Biochemist: How does the starting design, a 91-residue minibinder, sit on this HTH hxlR-type domain-containing protein from Bacillota?

Target: MNEQTGGDENGKENAGASICEVLQILGAKWALLVLEGLLKGPQRFNQLQRNLAIVKTQSLTDTLRHLEKNGLVHREVFVTVPVTVEYSLTDKGKEFQIALMEMEKWVQKWGNPPAAESAI

Starting binder: SIIPTLLSAFFAMRRAMRRLVKADPEEQEEAREELKRVREAARETRDRYREEVEWQKAHPEEARAAGLPAASEEELRMADKLVQLIDINLN

A model of the two together, with the target as the first chain:
Amino acid sequence: MNEQTGGDENGKENAGASICEVLQILGAKWALLVLEGLLKGPQRFNQLQRNLAIVKTQSLTDTLRHLEKNGLVHREVFVTVPVTVEYSLTDKGKEFQIALMEMEKWVQKWGNPPAAESAI
Amino acid sequence: SIIPTLLSAFFAMRRAMRRLVKADPEEQEEAREELKRVREAARETRDRYREEVEWQKAHPEEARAAGLPAASEEELRMADKLVQLIDINLN
């Protein structure tokens, strides 16, 4: 099922904006790790931070805000006692991760690492 | 095209960053060294491609006679962005 509404954008200009958006999303230092950390489902802040122990509290907060602003992460507030907050991937975020995984597979098959000369 | 090579560097960076999250201190140091190598190799790859683009612009007949694959300003712009992305993630 296609969860993105990419078909509602005009071709060339919308494709260019989408690529700029991808670069902005990937340009946040911890974005890749946070997105991967959310693959197994919704997590509370402290759960996510334990799984990403090298990410300081403020950095995790900033990265989650960045990803929420870009539509990849959803922040859900439950009115419980005490209040519960969970972070999860949106459909856009899940599809973004799938696209990255497919791109990585393609690169493993057809790409050459620049740090080592591949003699194939 | 240099884009698959730079994408390989980007995903090598992603793999090394995963190692930083869960590795012991020795493996973390290895991952940091790999990140340095990936960054420098990506920059060198982009720089060589920029020189190729500039050379082919200045010597179009020689490039054609030698049968060189056309070097592209569009690919150079994408390469610059990929290197910038790697730099941002490692700074």

Structural biologist: Its first helix lays L7, F10 and F11 against hydrophobic target residues, while R14, R15 and R18 form salt bridges. Helix 4 and the final loop meet the target from I19 to K29. All structures and outcomes here are computed, not measured.

Biochemist: Does F11M improve complementarity?

Structural biologist: No, predicted binding worsens. In helix 1, F11 lies against the target's L100, M103, E104 and V107. Flexible methionine may fill that surface less well, though this variant cannot be placed reliably.

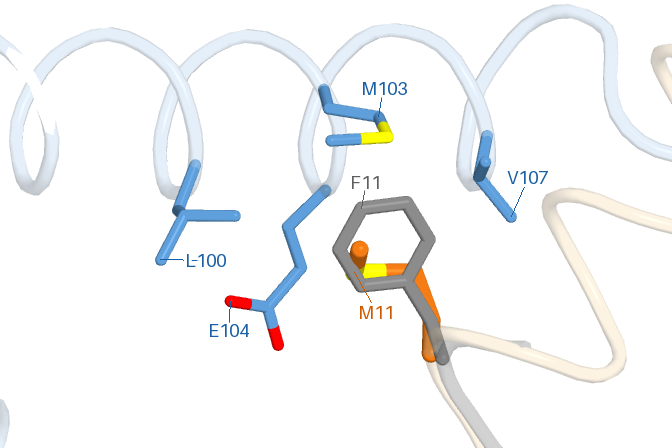
F11M beside the target's L100, M103, E104 and V107, with the old side chain gray, the new orange and target residues blue. Dashes in these pictures mark polar contacts in a single prediction; the text goes by what most predictions agree on, which may be fewer bonds.

Biochemist: Is P4G+V21A harmful or helpful?

Structural biologist: Harmful, the prediction suggests. These helix 1 residues cover the target's W106 and L33, respectively. Both substitutions remove nonpolar surface, but the new arrangement is uncertain and either could be responsible.

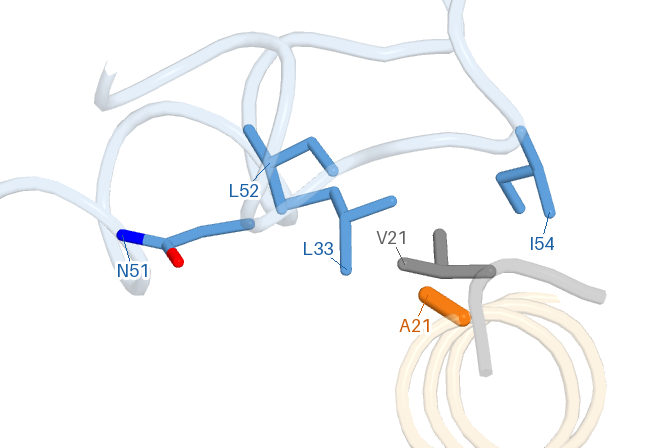
V21A with the target's L33, N51, L52 and I54.

Biochemist: What's L85F likely to do to binding?

Structural biologist: Likely diminish it. L85, in the final loop, rests against the target's L26. A rigid ring may be too bulky there, although no dependable structure shows that.

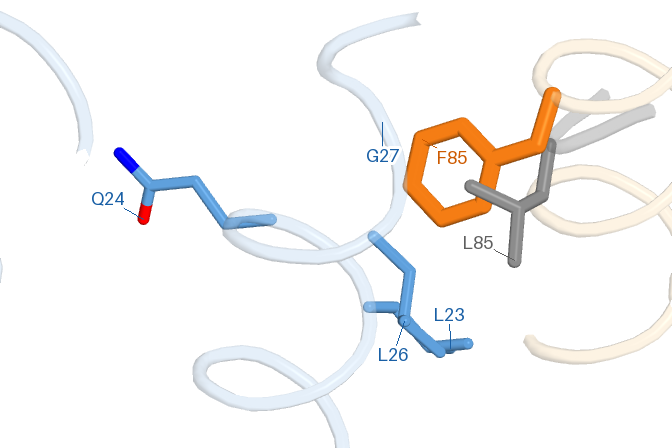
L85F with the target's L23, Q24, L26 and G27.

Biochemist: Is R18H+M78Y+K81S likely to make the binder stickier?

Structural biologist: No, likely less sticky. R18 pairs with the target's E36 and E104, while M78 and K81 in helix 4 meet its I19 and L23. Shorter, mostly neutral histidine would struggle to keep those salt bridges, but the placement is unresolved and blame cannot be divided.

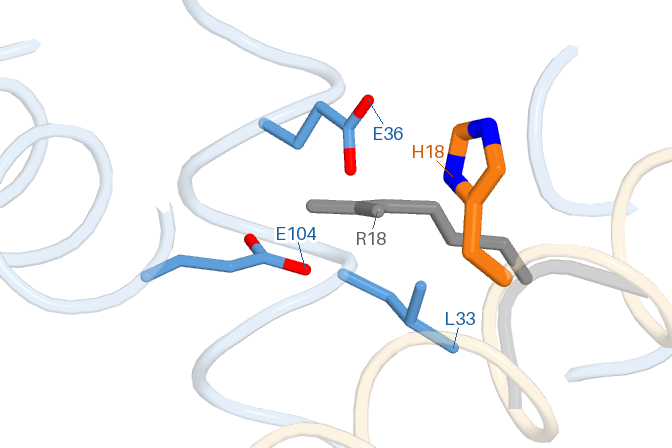
R18H with the target's L33, E36 and E104.

Biochemist: Should I prioritize L7T+A41Q?

Structural biologist: No, predicted binding falls. Position 7 still touches the target's V107, and position 41, in helix 2, its P114. The binder's T5 trades P114 for a hydrogen bond to N112. Both replacements are more polar, which may suit their nonpolar partners poorly.

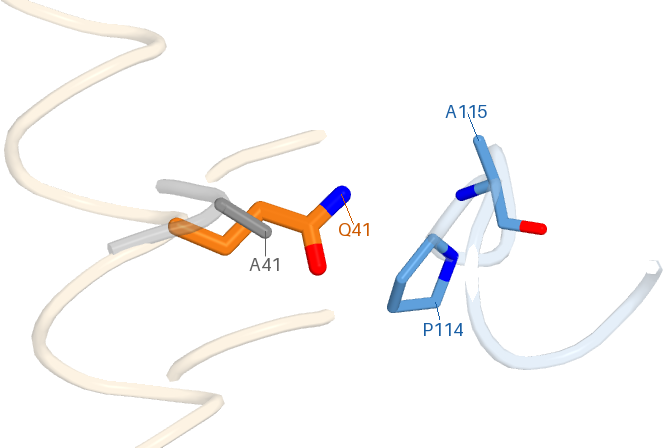
A41Q with the target's P114 and A115.

Biochemist: Tell me if M78F compromises binding.

Structural biologist: It doesn't; it is predicted to strengthen it. Methionine reaches the target's I19, whereas phenylalanine spans I19 and L23, plausibly burying more hydrophobic surface. This variant becomes the running best.

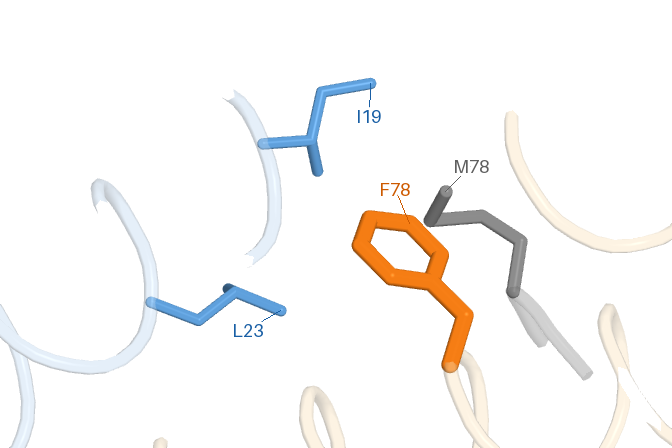
M78F with the target's I19 and L23.

Biochemist: Does F11I+R18Y+N89I improve complementarity?

Structural biologist: No, modelled binding is far worse. Isoleucine at 11 loses the target's L100 and M103. Tyrosine at 18 hydrogen-bonds to E36 but forfeits the salt bridges. In the final loop, N89's hydrogen bond to the target's W30 backbone gives way to a glancing contact with K29. Any of these losses could matter.

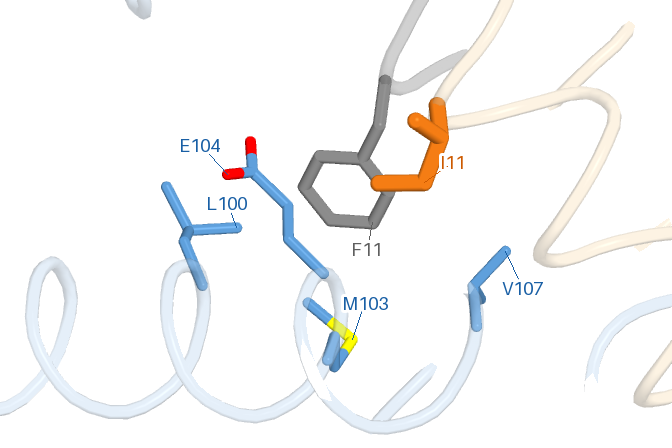
F11I with the target's L100, M103, E104 and V107.

Biochemist: Is T5N+K81R harmful or helpful?

Structural biologist: Harmful, by prediction. Position 5, early in helix 1, still hydrogen-bonds to the target's N112. Arginine at 81 leaves the target's L23 and only grazes C20 and Q24, so lost nonpolar contact is one possible cause.

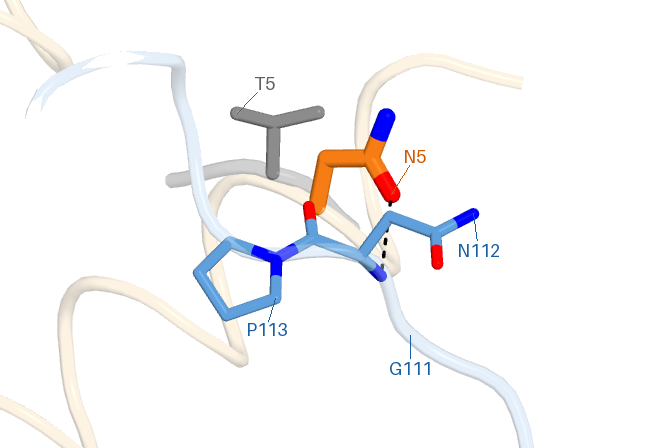
T5N with the target's G111, N112 and P113.

Biochemist: What's S8H+R18K+A41Y likely to do?

Structural biologist: Likely diminish binding. The binder shifts, and position 8 in helix 1 moves its hydrogen bond from the target's N112 backbone to G111. Lysine at 18 keeps the E36 salt bridge but loses E104, perhaps lacking arginine's reach. Tyrosine at 41 merely skims the target's A119.

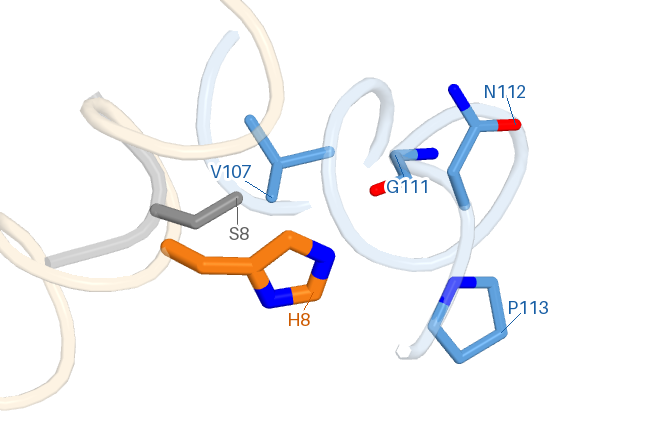
S8H with the target's V107, G111, N112 and P113.

Biochemist: Is T5I+L7F+K81M likely to make it stickier?

Structural biologist: No, likely less sticky. Phenylalanine at 7 adds the target's M103, and methionine at 81 adds I19 and C20, but isoleucine has no hydroxyl to keep T5's hydrogen bond to N112. The extra hydrophobic contact may not repay that loss.

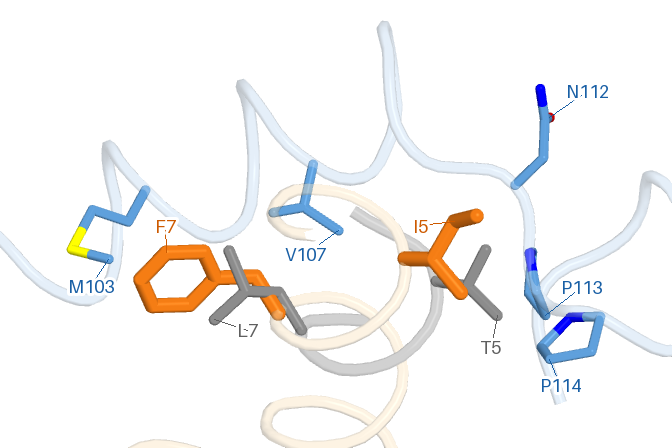
T5I and L7F with the target's M103, V107, N112 and P114.

Biochemist: Should I prioritize E54K+F78M?

Structural biologist: No, computed binding falls. The binder's position 54, in helix 2, makes no lasting target contact with either charge. Restoring methionine at 78 gives up the target's L23, consistent with the ring's earlier benefit.

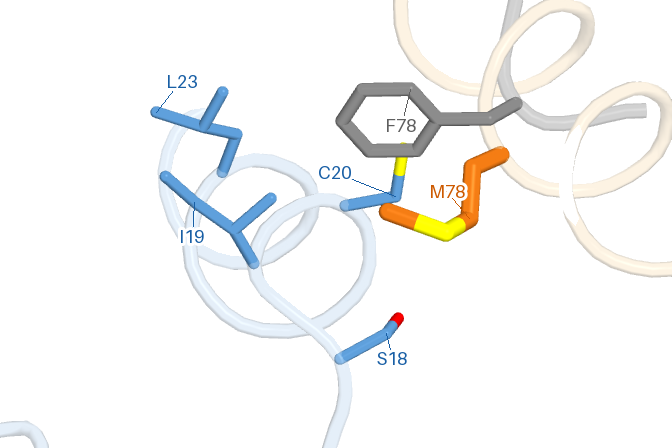
F78M with the target's I19, C20 and L23.

Biochemist: Tell me if L7E+R48K compromises binding.

Structural biologist: Yes, severely, in the prediction. R48 in helix 2 has no persistent target partner, whereas L7 lies against the target's V107. Burying a carboxylate there could be costly, but no trustworthy structure emerges to confirm it.

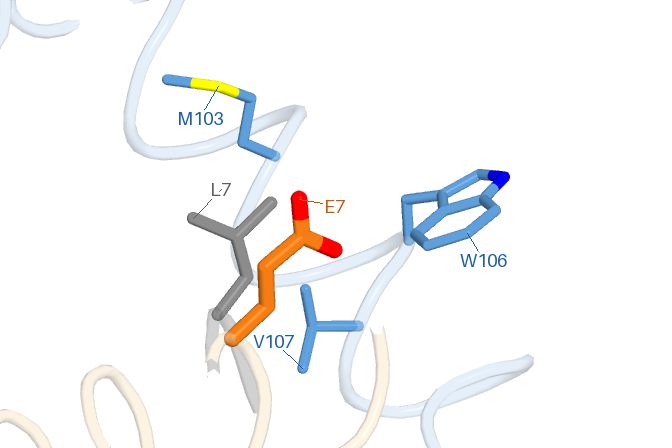
L7E with the target's M103, W106 and V107.

Biochemist: Does L7I+I88E improve complementarity?

Structural biologist: No, predicted binding worsens greatly. L7 meets the target's V107, and I88 in the final loop meets its K29. Glutamate might seem a natural partner for lysine, but it sacrifices nonpolar surface, while isoleucine changes the branching at 7. The complex is too uncertain to separate them.

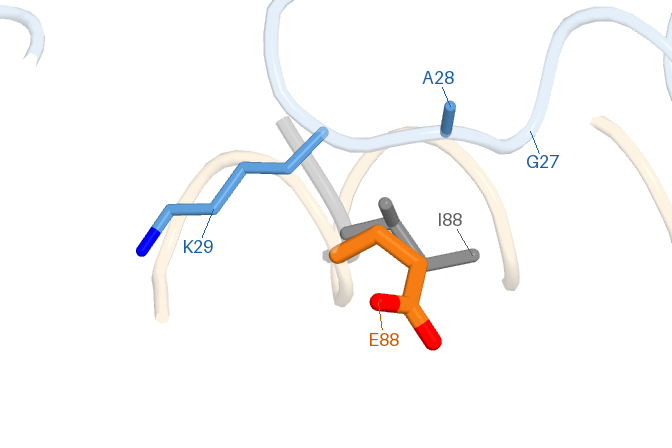
I88E with the target's G27, A28 and K29.

Biochemist: Is R14V+Q84E+L85P harmful or helpful?

Structural biologist: Helpful, the model suggests, and this becomes the running best. Valine keeps the target's L32 but drops arginine's bonds to Q97 and E104. Proline gives up L23 and L26; it and the previously unengaged loop position 84 just brush the target's K29. The binder shifts, bringing its L7, R18 and E74 against the target's M103, L33 and C20, while S8 and M17 lose contacts. The new seating may help, but the contacts don't clearly explain the gain.

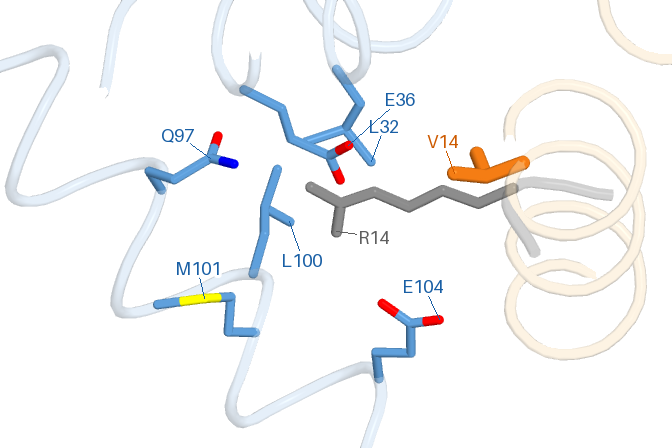
R14V with the target's L32, E36, Q97 and E104.

Biochemist: What's V14Y+R15M+F78M likely to do?

Structural biologist: Likely diminish binding sharply. Tyrosine adds the target's L33 and a hydrogen bond to E36, but neutral methionine at 15 loses the E104 salt bridge. Position 78 trades the target's L26 for C20 and Q24. The binder shifts again, and its D87 loses a salt bridge to the target's K56. The damage may be shared.

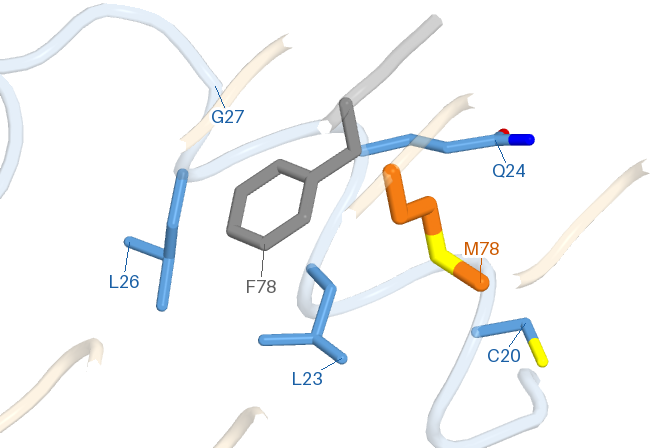
F78M with the target's C20, L23, Q24 and L26.

Biochemist: Is E74A+D87Y likely to make it stickier?

Structural biologist: Yes, likely stickier, so both are kept. Alanine in helix 4 retains the target's C20. Tyrosine in the final loop still lies along its K56, without aspartate's salt bridge. The binder's F10 loses L32, and R15 loses E104. These contacts don't account for the gain, though fewer charges may be cheaper to bury.

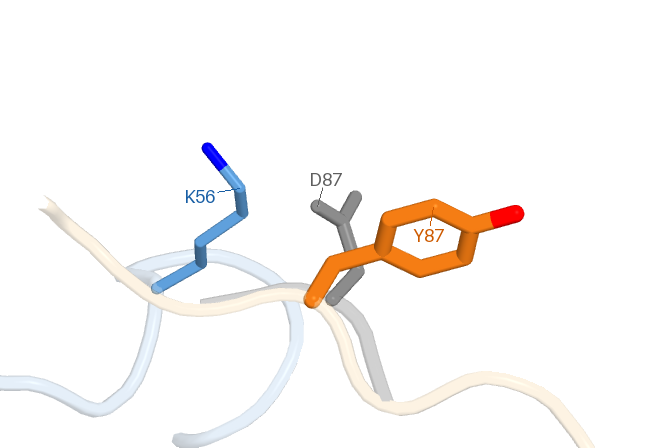
D87Y with the target's K56.

Biochemist: Which design is best overall?

Structural biologist: That last variant, carrying R14V+E74A+M78F+Q84E+L85P+D87Y. It is predicted to bind far better than the start, with a confidently modelled interface.

Final binder: SIIPTLLSAFFAMVRAMRRLVKADPEEQEEAREELKRVREAARETRDRYREEVEWQKAHPEEARAAGLPAASEAELRFADKLVEPIYINLN

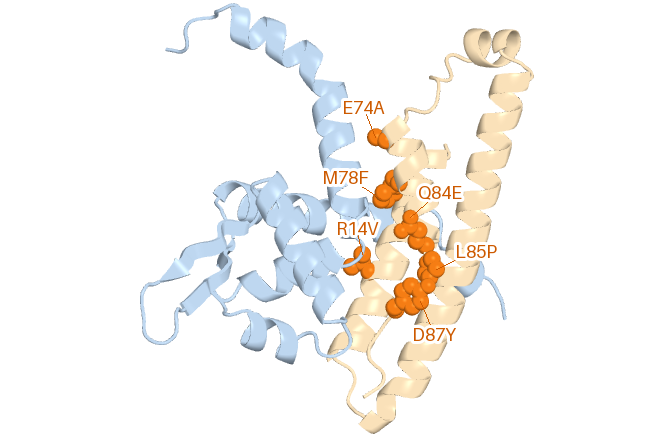
The final complex, with the target pale blue, the binder pale orange and side chains differing from the start as orange spheres.

Biochemist: What does this target want from a binder?

Structural biologist: The predictions favor aromatic rings on its hydrophobic patches: the binder's F11 against M103 and V107, and F78 against L23 and L26. Single substitutions support both choices.

Grouped substitutions more tentatively favor leucine at binder position 7, small hydrogen-bonding residues at 5 and 8 for the target's N112, and arginine at 18 for its E36 and E104. In the final loop, the binder's I88 covers the target's W30 and I54, while N89 hydrogen-bonds to the target backbone from A53 to V55.

Avoid phenylalanine at 85 in the starting loop, and be wary of acids at 7 or 88. Not every salt bridge needs keeping: variants with valine at 14 and tyrosine at 87 give some up yet are predicted to bind better.